# Nanobody loops against an RNA polymerase alpha C-terminal domain

A mostly helical surface that mixes small hydrocarbon side chains with amides and hydroxyls poses a twofold chemical problem. A binder must cover the nonpolar parts closely enough to exclude water, while supplying partners for any polar groups it buries. The surface here belongs to an RNA polymerase alpha subunit C-terminal domain-containing protein from Sphaerochaeta associata, and the sequence may represent just one domain.

Target: MKNSKMEQTCERGHTYEKSTDCPVCPICERMKTEGPFRAILSSPASNALESAGINNLQELANHTESEILKLHGMGPASIPKLRIALSNAGLRFRNS

Starting nanobody: QVKLEESGGGSVQAGGSLRLSCAASGHISSIRVMGWFRQVPGKEREGVARILAVFGLAWYADSVRDRFTISQDNAKNTVYLQMNSLKLEDTAIYYCTLSNILIPPGDESYHVWGQGTQVTVSS

Folding the sequences together gives this model.
Amino acid sequence: MKNSKMEQTCERGHTYEKSTDCPVCPICERMKTEGPFRAILSSPASNALESAGINNLQELANHTESEILKLHGMGPASIPKLRIALSNAGLRFRNS
Amino acid sequence: QVKLEESGGGSVQAGGSLRLSCAASGHISSIRVMGWFRQVPGKEREGVARILAVFGLAWYADSVRDRFTISQDNAKNTVYLQMNSLKLEDTAIYYCTLSNILIPPGDESYHVWGQGTQVTVSS
């Protein structure tokens, strides 16, 4: 197998592309320094949630979609992604 | 391109415990959802538990809440289902499932299904 452009799997099982041997998995490094919303949202949208003190899905579920859309940096394209993440956890945005 | 290797099933008396394991290999995304469905022959599959890898947050069906615990070892792309206080009603084939993307939950939404592991609970 050629290692320069093939998929690699790190010790933690994350799969990523690299051009050469890489001792550091970029997914693991991002997880160490970033919150979970950055895995599914843009930086402005992730910053909006973090600035509002919303750092997990349980906290997000305490808000309505309208409240989240009003946050500075939050665009409507983020809402379907958040809705799907909540539903996978058995949660949903607050009604009204 | 994703493979699931299941283990840990078997027979146990009611009130006993079992631990299922499911290891994923191949192309595995950080936003994957992994978990278990179960099926009694002749009935529809039902969701048992799932975990959102990046959030570390679990969901449980009402019938197993407080008795089953799902956990993950992200270094091995493995999830575990600890099944305590097992009941006769828990007898089923348990299927490990994986989706590499966030999708609405449900049987037909998952990309990959394991071969199934028999769990039999006797009185």
């Amino acid at each position: 197998m050629k290692n320069s452009k093939m998929e690699q799997t790190c010790e933690r099982g994350h799969t990523y592309e690299k051009s050469t041997d890489c001792p550091v998995c970029p997914i693991c490094e991002r997880m160490k320094t970033e919150g979970p919303f950055r895995a599914i949202l843009s930086s402005p949208a992730s910053n909006a949630l973090e600035s509002a003190g919303i750092n997990n899905l349980q906290e997000l579920a305490n808000h309505t979609e309208s409240e989240i859309l009003k946050l500075h940096g939050m665009g409507p394209a983020s809402i379907p992604k958040l809705r799907i993440a909540l539903s996978n956890a058995g949660l949903r945005f607050r009604n009204s | 391109q994703v493979k699931l290797e299941e283990s840990g099933g078997g027979s146990v008396q009611a009130g006993g415990s079992l631990r299922l394991s499911c290891a994923a290999s191949g192309h595995i995304s950080s936003i994957r959802v992994m978990g278990w469905f179960r099926q009694v022959p002749g009935k529809e599959r039902e969701g048992v538990a799932r975990i959102l890898a990046v959030f570390g947050l679990a969901w449980y069906a009402d019938s197993v809440r407080d008795r089953f615990t799902i956990s993950q070892d992200n270094a091995k792309n493995t999830v575990y289902l600890q099944m305590n206080s097992l009941k006769l009603e828990d007898t089923a084939i348990y299927y490990c499932t994986l989706s590499n993307i966030l999708i609405p939950p449900g049987d037909e939404s998952y990309h990959v299904w394991g071969q199934g592991t028999q769990v039999t609970v006797s009185s």

All structures and outcomes are computed rather than measured, with each effect inferred by comparing modelled interfaces. Numbering runs sequentially along each chain and follows no antibody scheme. Each round alters the parent sequence, meaning the best design so far, and substitutions are always in the binder. The starting nanobody has no reliably modelled position on the target.

## The loops facing target P36 and S87

Round 1 substitutes V to I at position 54 in CDR2 and N to D at position 100 in CDR3. The variant is predicted to bind far better. A defined complex appears, with I54 resting on target P36 and D100 just grazing target N88. Isoleucine's extra carbon may help it reach the proline ring, but the two effects cannot be separated. Both substitutions enter the parent sequence.

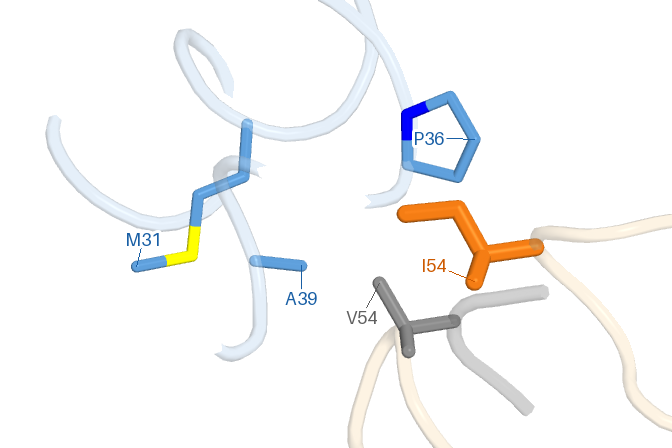
V to I at position 54 near target M31, P36 and A39, with the old side chain gray, the new one orange and target residues blue. Dashes in these pictures mark polar contacts in a single prediction; a bond that most other predictions lack is treated as absent in the text.

Round 2 substitutes I to T at position 54 and P to V at position 105 in CDR3. With these present, the predicted hold loosens sharply, and no dependable complex forms. In the parent, I54 covers target P36 and P105 lies against target S87 and N88. Threonine offers less hydrocarbon and valine releases proline's backbone constraint, so either could be responsible.

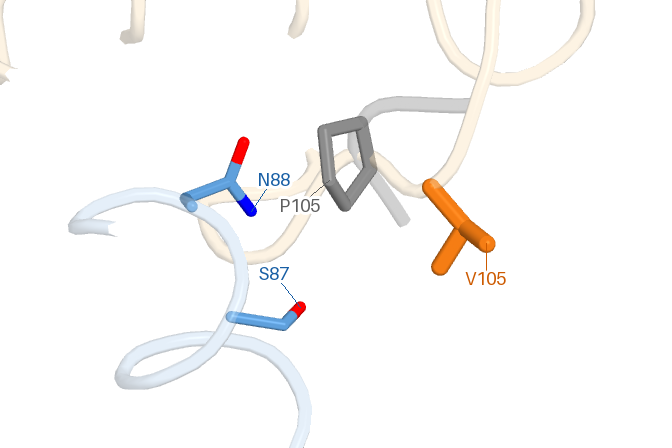
P to V at position 105, overlaid on the parent pose beside target S87 and N88.

Round 3 substitutes I to Y at position 54 and L to R at position 57, both in CDR2. Relative to the parent sequence, modelled binding deteriorates greatly. Binder L57 normally meets target L57 and Q58, but this variant cannot be placed with confidence. A bulky phenol by target P36 and a charge by the target's leucine may each disturb a close nonpolar fit.

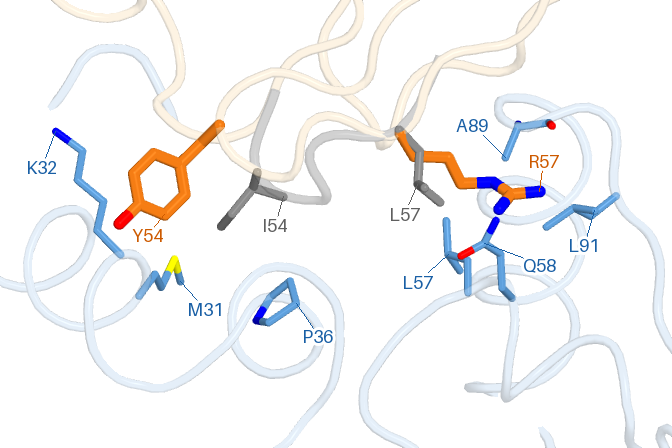
L to R at position 57 and I to Y at position 54, overlaid on the parent pose near target P36, L57 and Q58.

Round 4 substitutes L to F at position 52 in CDR2 and I to V at position 54. The prediction is a much worse binder. F52 still contacts target N88 and A89, and V54 still reaches target P36, but the nanobody shifts. Binder R50 loses its hydrogen bond to the target S87 backbone and its packing on N88, while binder W59 leaves target G90. New contacts from binder Q72 to target H14 and T15 apparently do not compensate. The larger ring may be displacing the loop.

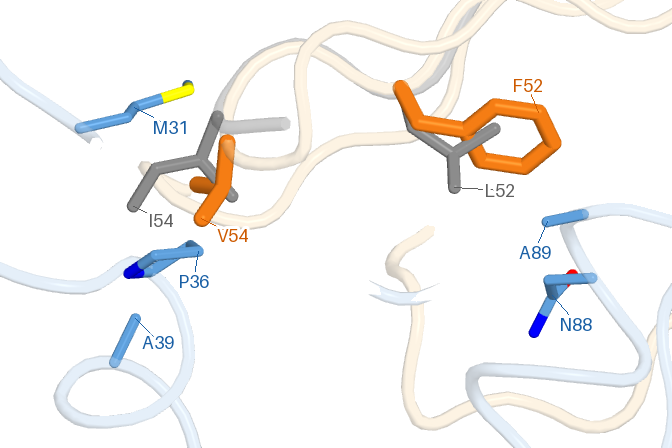
L to F at position 52 and I to V at position 54 near target P36, N88 and A89, with the parent overlaid on the new pose.

Round 5 substitutes R to S at position 50 in CDR2 and P to T at position 105. The pair is expected to impair binding severely, and the model finds no settled arrangement. R50 donates hydrogen bonds to the backbone of target S87 and N88, which serine is probably too short to reach. P105 sits against the same residues, so both substitutions disturb one patch.

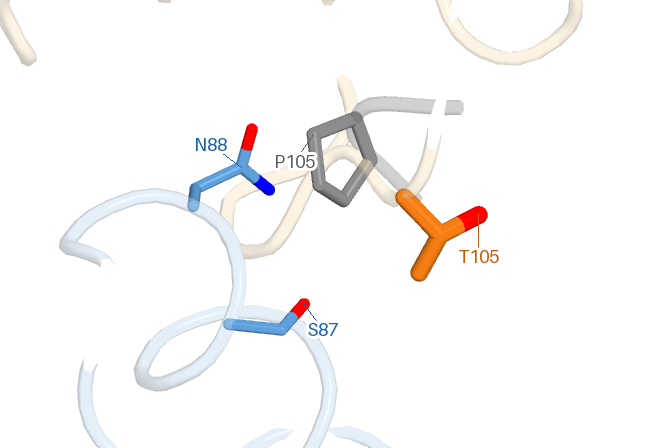
P to T at position 105, overlaid on the parent pose beside target S87 and N88.

## CDR3 and the surface around target I40 and A85

Round 6 substitutes S to Q at position 29 in CDR1 and I to E at position 101 in CDR3. The variant is computed to bind far worse, with its placement unresolved. S29 has no consistent target contact, whereas I101 covers target A85 and hydrogen-bonds to target N88 through its backbone. The likelier cost is putting a carboxylate against alanine's methyl group, away from water.

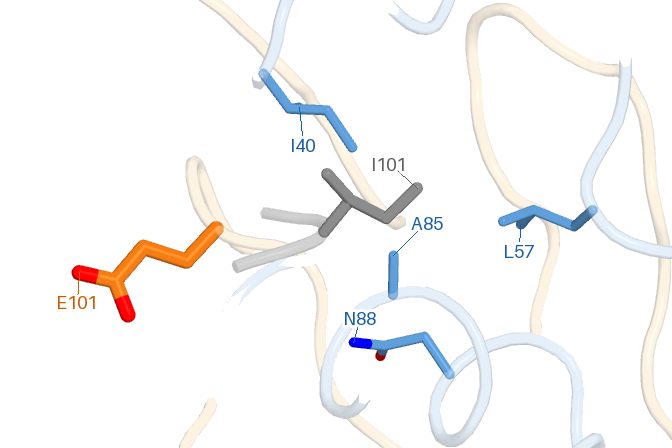
I to E at position 101, overlaid on the parent pose near target I40, L57, A85 and N88.

Round 7 substitutes L to I at position 52 and G to D at position 106 in CDR3. With both in place, the modelled grip weakens drastically and no reliable complex remains. L52 lies on target N88 and A89, and G106 has no lasting contact. Isoleucine moves a branch nearer the backbone, while aspartate adds charge and restricts a flexible position. The contacts do not show which matters.

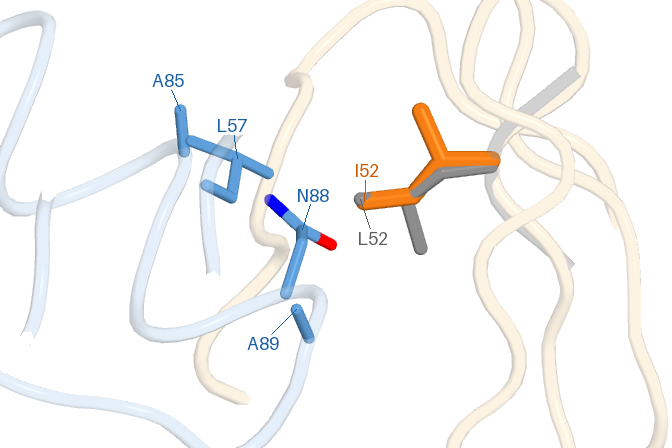
L to I at position 52, overlaid on the parent pose near target A85, N88 and A89.

Round 8 substitutes D to T at position 100 and L to E at position 102, both in CDR3. Against the parent sequence, predicted binding falls steeply, and the docking becomes uncertain. D100 only brushes target N88, but L102 sits against target I40 and K81. Although glutamate could pair with lysine, this spot may instead need hydrocarbon to cover isoleucine and the lysine's aliphatic stem.

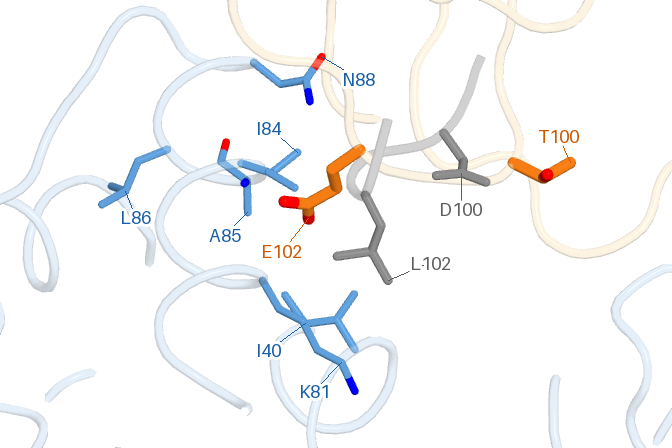
L to E at position 102 and D to T at position 100, overlaid on the parent pose near target I40, K81 and N88.

Round 9 substitutes F to T at position 55 in CDR2 and L to I at position 102. This is predicted to be a much poorer binder. F55 spans target P36, F37, N56 and L57, whereas T55 keeps only P36. I102 retains target I40 but loses K81, and in the shifted complex binder W59 leaves target A89. Both replacements seem to cover too little surface.

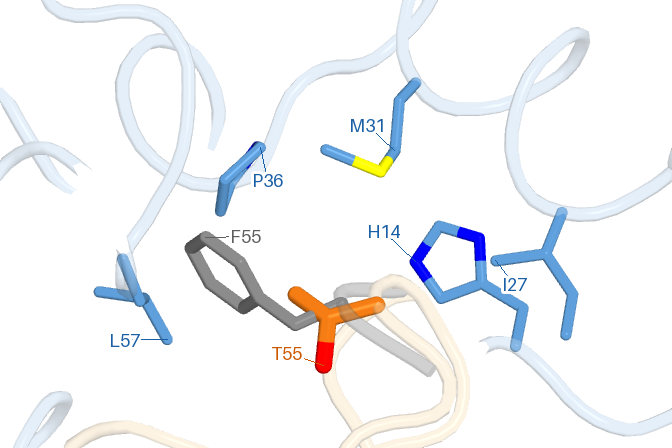
F to T at position 55 near target M31, P36 and L57, with the parent overlaid on the new pose.

Round 10 substitutes I to Y at position 31 in CDR1 and L to G at position 102. Together they are expected to damage binding badly. Position 31 moves from target A39 to P36, and G102 only skims target I40, I84 and N88. The nanobody resettles, gaining contacts with target N88 and A89, but binder L52 leaves N88, I54 leaves P36 and F55 leaves F37. Tyrosine may crowd CDR2 while glycine leaves a gap.

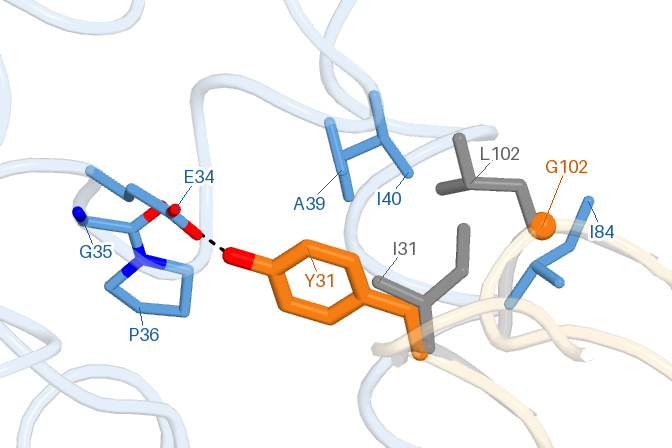
I to Y at position 31 and L to G at position 102 near target P36, A39, I40 and I84, with the parent overlaid on the new pose.

## CDR2 and the surface around target N88 and L57

Round 11 substitutes S to A at position 30 in CDR1 and R to T at position 50. The variant binds far worse in the model, which cannot fix its position. S30 has no regular target contact, so suspicion falls on R50. Like serine, threonine lacks the reach to replace arginine's bonds to the target S87 and N88 backbone.

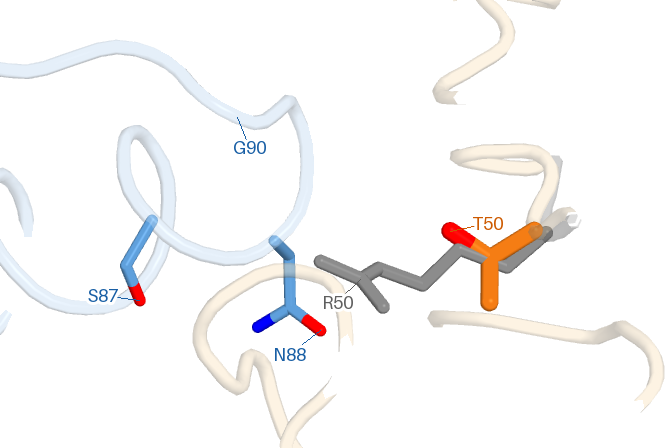
R to T at position 50, overlaid on the parent pose near target S87, N88 and G90.

Round 12 substitutes R to N at position 50 and L to P at position 52. Given these two, the predicted hold slackens greatly, leaving no trustworthy complex. Asparagine can donate hydrogen bonds but is much shorter than arginine. Proline removes the leucine that covers target N88 and A89 and may also distort the binder's backbone.

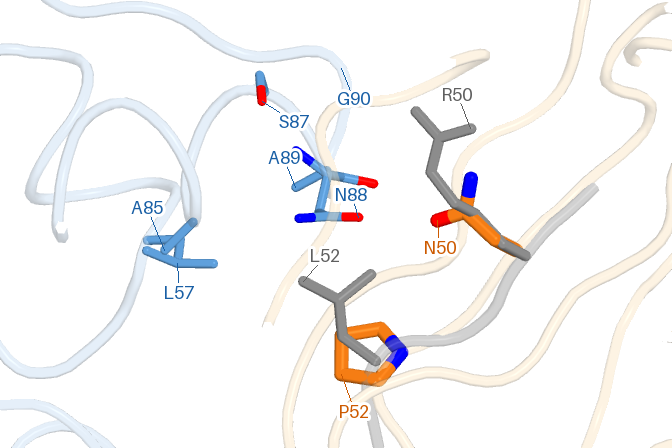
L to P at position 52 and R to N at position 50, overlaid on the parent pose near target S87, N88 and A89.

Round 13 substitutes L to F at position 57 and P to S at position 104 in CDR3. Compared with the parent sequence, computed binding declines sharply. F57 keeps target Q58 but trades target L57 for A89 and L91. S104 scarcely reaches target I84, which proline covers. The nanobody shifts and binder V33 meets target N88, yet the new contacts apparently fail to replace the original fit.

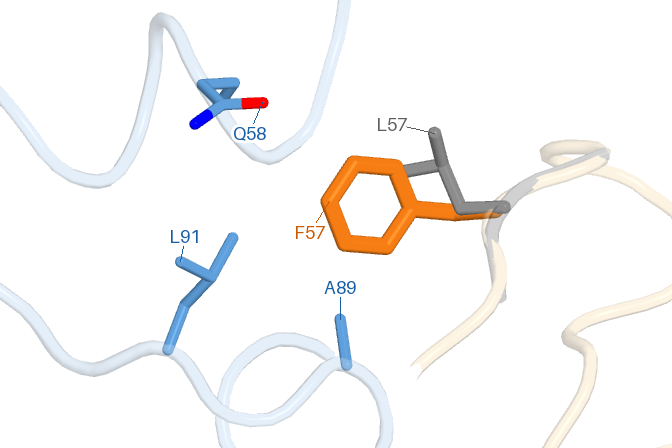
L to F at position 57 near target Q58, A89 and L91, with the parent overlaid on the new pose.

Round 14 substitutes S to L at position 30 and F to Y at position 55. The result is a worse predicted binder, by a more moderate margin. L30 gains a glancing contact with target M31. Y55 keeps target P36 and L57 but loses F37 and N56, and binder L57 slides from target L57 toward A89. The added hydroxyl may prevent the ring from seating as phenylalanine does.

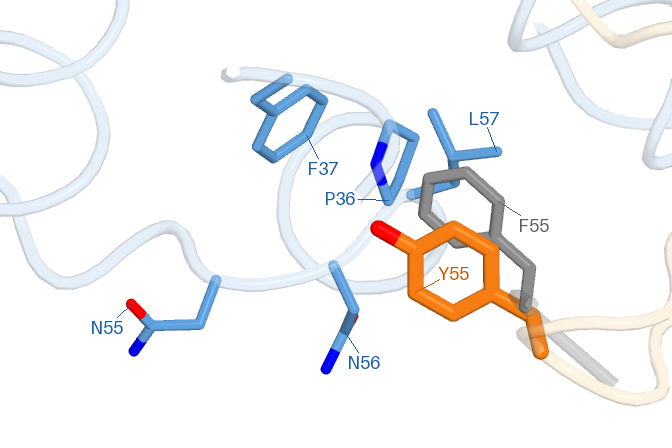
F to Y at position 55 near target P36, F37, N56 and L57, with the parent overlaid on the new pose.

Round 15 substitutes L to E at position 52 and I to V at position 101. These are predicted to impair binding heavily, and no clear complex emerges. Glutamate brings charge to where leucine covers target N88 and A89, and valine shortens the side chain over target A85. The charge looks more disruptive, though neither substitution is tested alone.

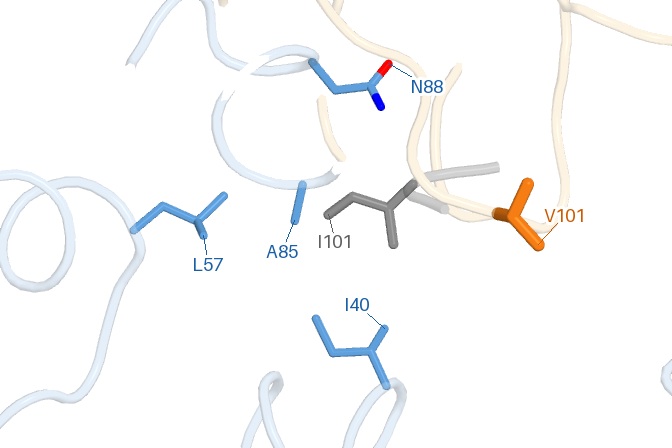
I to V at position 101, overlaid on the parent pose near target I40, L57, A85 and N88.

## CDR1 and the neighboring loops

Round 16 substitutes H to Y at position 27 in CDR1 and S to H at position 99 in CDR3. The variant is predicted to bind better. Neither residue at position 27 contacts the target consistently, and nor does S99, but H99 forms a hydrogen bond to target N88. The longer imidazole side chain plausibly explains the gain, although Y27 could act indirectly. Both join the parent sequence.

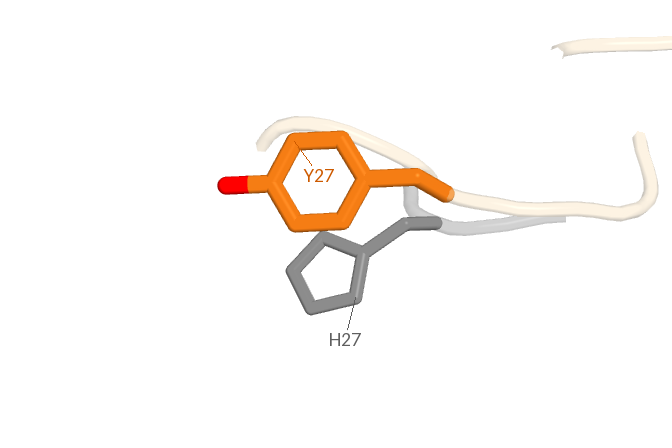
H to Y at position 27, with the parent overlaid on the new pose and no target residue close enough to draw.

Round 17 substitutes I to V at position 54 and F to V at position 55. With this pair, the expected hold loosens greatly. Neither valine keeps steady contact, leaving the patch around target P36 without these two partners. As the nanobody moves, binder I31 loses target A39 and I40, and binder W59 loses target A89. Shrinking both neighbors seems to unseat the surrounding interface too.

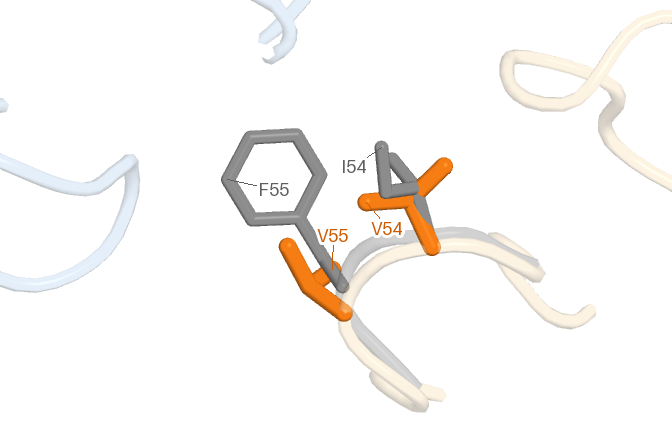
F to V at position 55 and I to V at position 54, with the parent overlaid on the new pose and no target residue close enough to draw.

Round 18 substitutes I to L at position 54 and P to E at position 104. Relative to the parent sequence, predicted binding stays about the same. L54 covers target P36 and adds A39, while E104 keeps target I84 and hydrogen-bonds to S87. Glutamate's methylenes may stand in for the proline ring. The binder shifts and its I31 loses target I40, perhaps offsetting those gains. Neither substitution is carried forward.

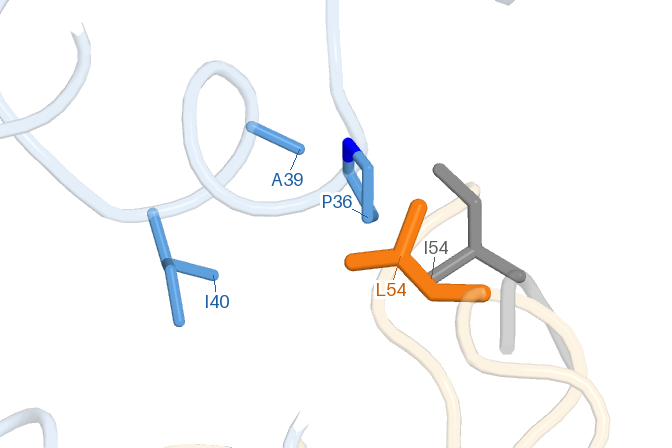
I to L at position 54 near target P36, A39 and I40, with the parent overlaid on the new pose.

Round 19 substitutes I to K at position 31 and L to I at position 52. The prediction is a better binder, and both are kept. K31 lies on target A39 and I40 as isoleucine did, presumably using its hydrocarbon stem, and I52 preserves the contacts with target N88 and A89. These unchanged partners do not explain the gain. The tolerance of I52 suggests that G to D at position 106 was the problem in round 7, although the parent sequence has changed since then.

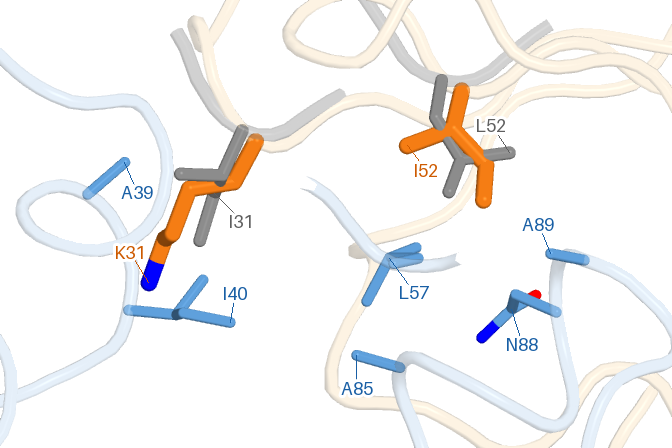
L to I at position 52 and I to K at position 31 near target A39, I40, N88 and A89.

## The whole interface

The round 19 design is the best overall, with a confidently modelled interface and far better predicted binding than the start. It carries Y27, K31, I52, I54, H99 and D100.

Final nanobody: QVKLEESGGGSVQAGGSLRLSCAASGYISSKRVMGWFRQVPGKEREGVARIIAIFGLAWYADSVRDRFTISQDNAKNTVYLQMNSLKLEDTAIYYCTLHDILIPPGDESYHVWGQGTQVTVSS

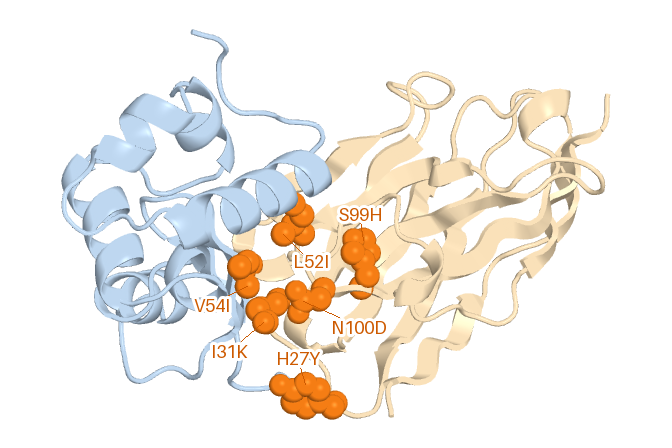
The final complex, with the target pale blue, the binder pale orange and side chains that differ from the start shown as orange spheres.

Because substitutions come in pairs, the preferences at individual positions remain inferences. The predictions favor a binder that surrounds target N88 with hydrogen bonds. Binder R50 reaches the backbone of target S87 and N88, while H99 and the backbones of binder I101 and I103 also bond to N88. Every variant with a shorter residue at position 50 fares poorly in the model.

Around this polar center, the predictions favor closely fitted hydrocarbon. Target P36 suits isoleucine or leucine at binder position 54, with phenylalanine at 55 extending across target F37, N56 and L57. Isoleucine or leucine at binder position 52 covers target N88 and A89, and binder L57 and W59 also meet A89. In CDR3, I101 covers target A85, L102 covers target I40 and K81, and P105 lies on target S87 and N88. Charge appears acceptable at binder positions 31 and 104, where a long side chain can still rest its carbons on target A39 and I40 or on I84.

The predictions disfavor charge at binder positions 52, 57, 101 and 102, aromatic rings at 31, 52, 54 and 57, and smaller side chains at 54, 55 and 102. They also favor leaving binder P105 and G106 in place.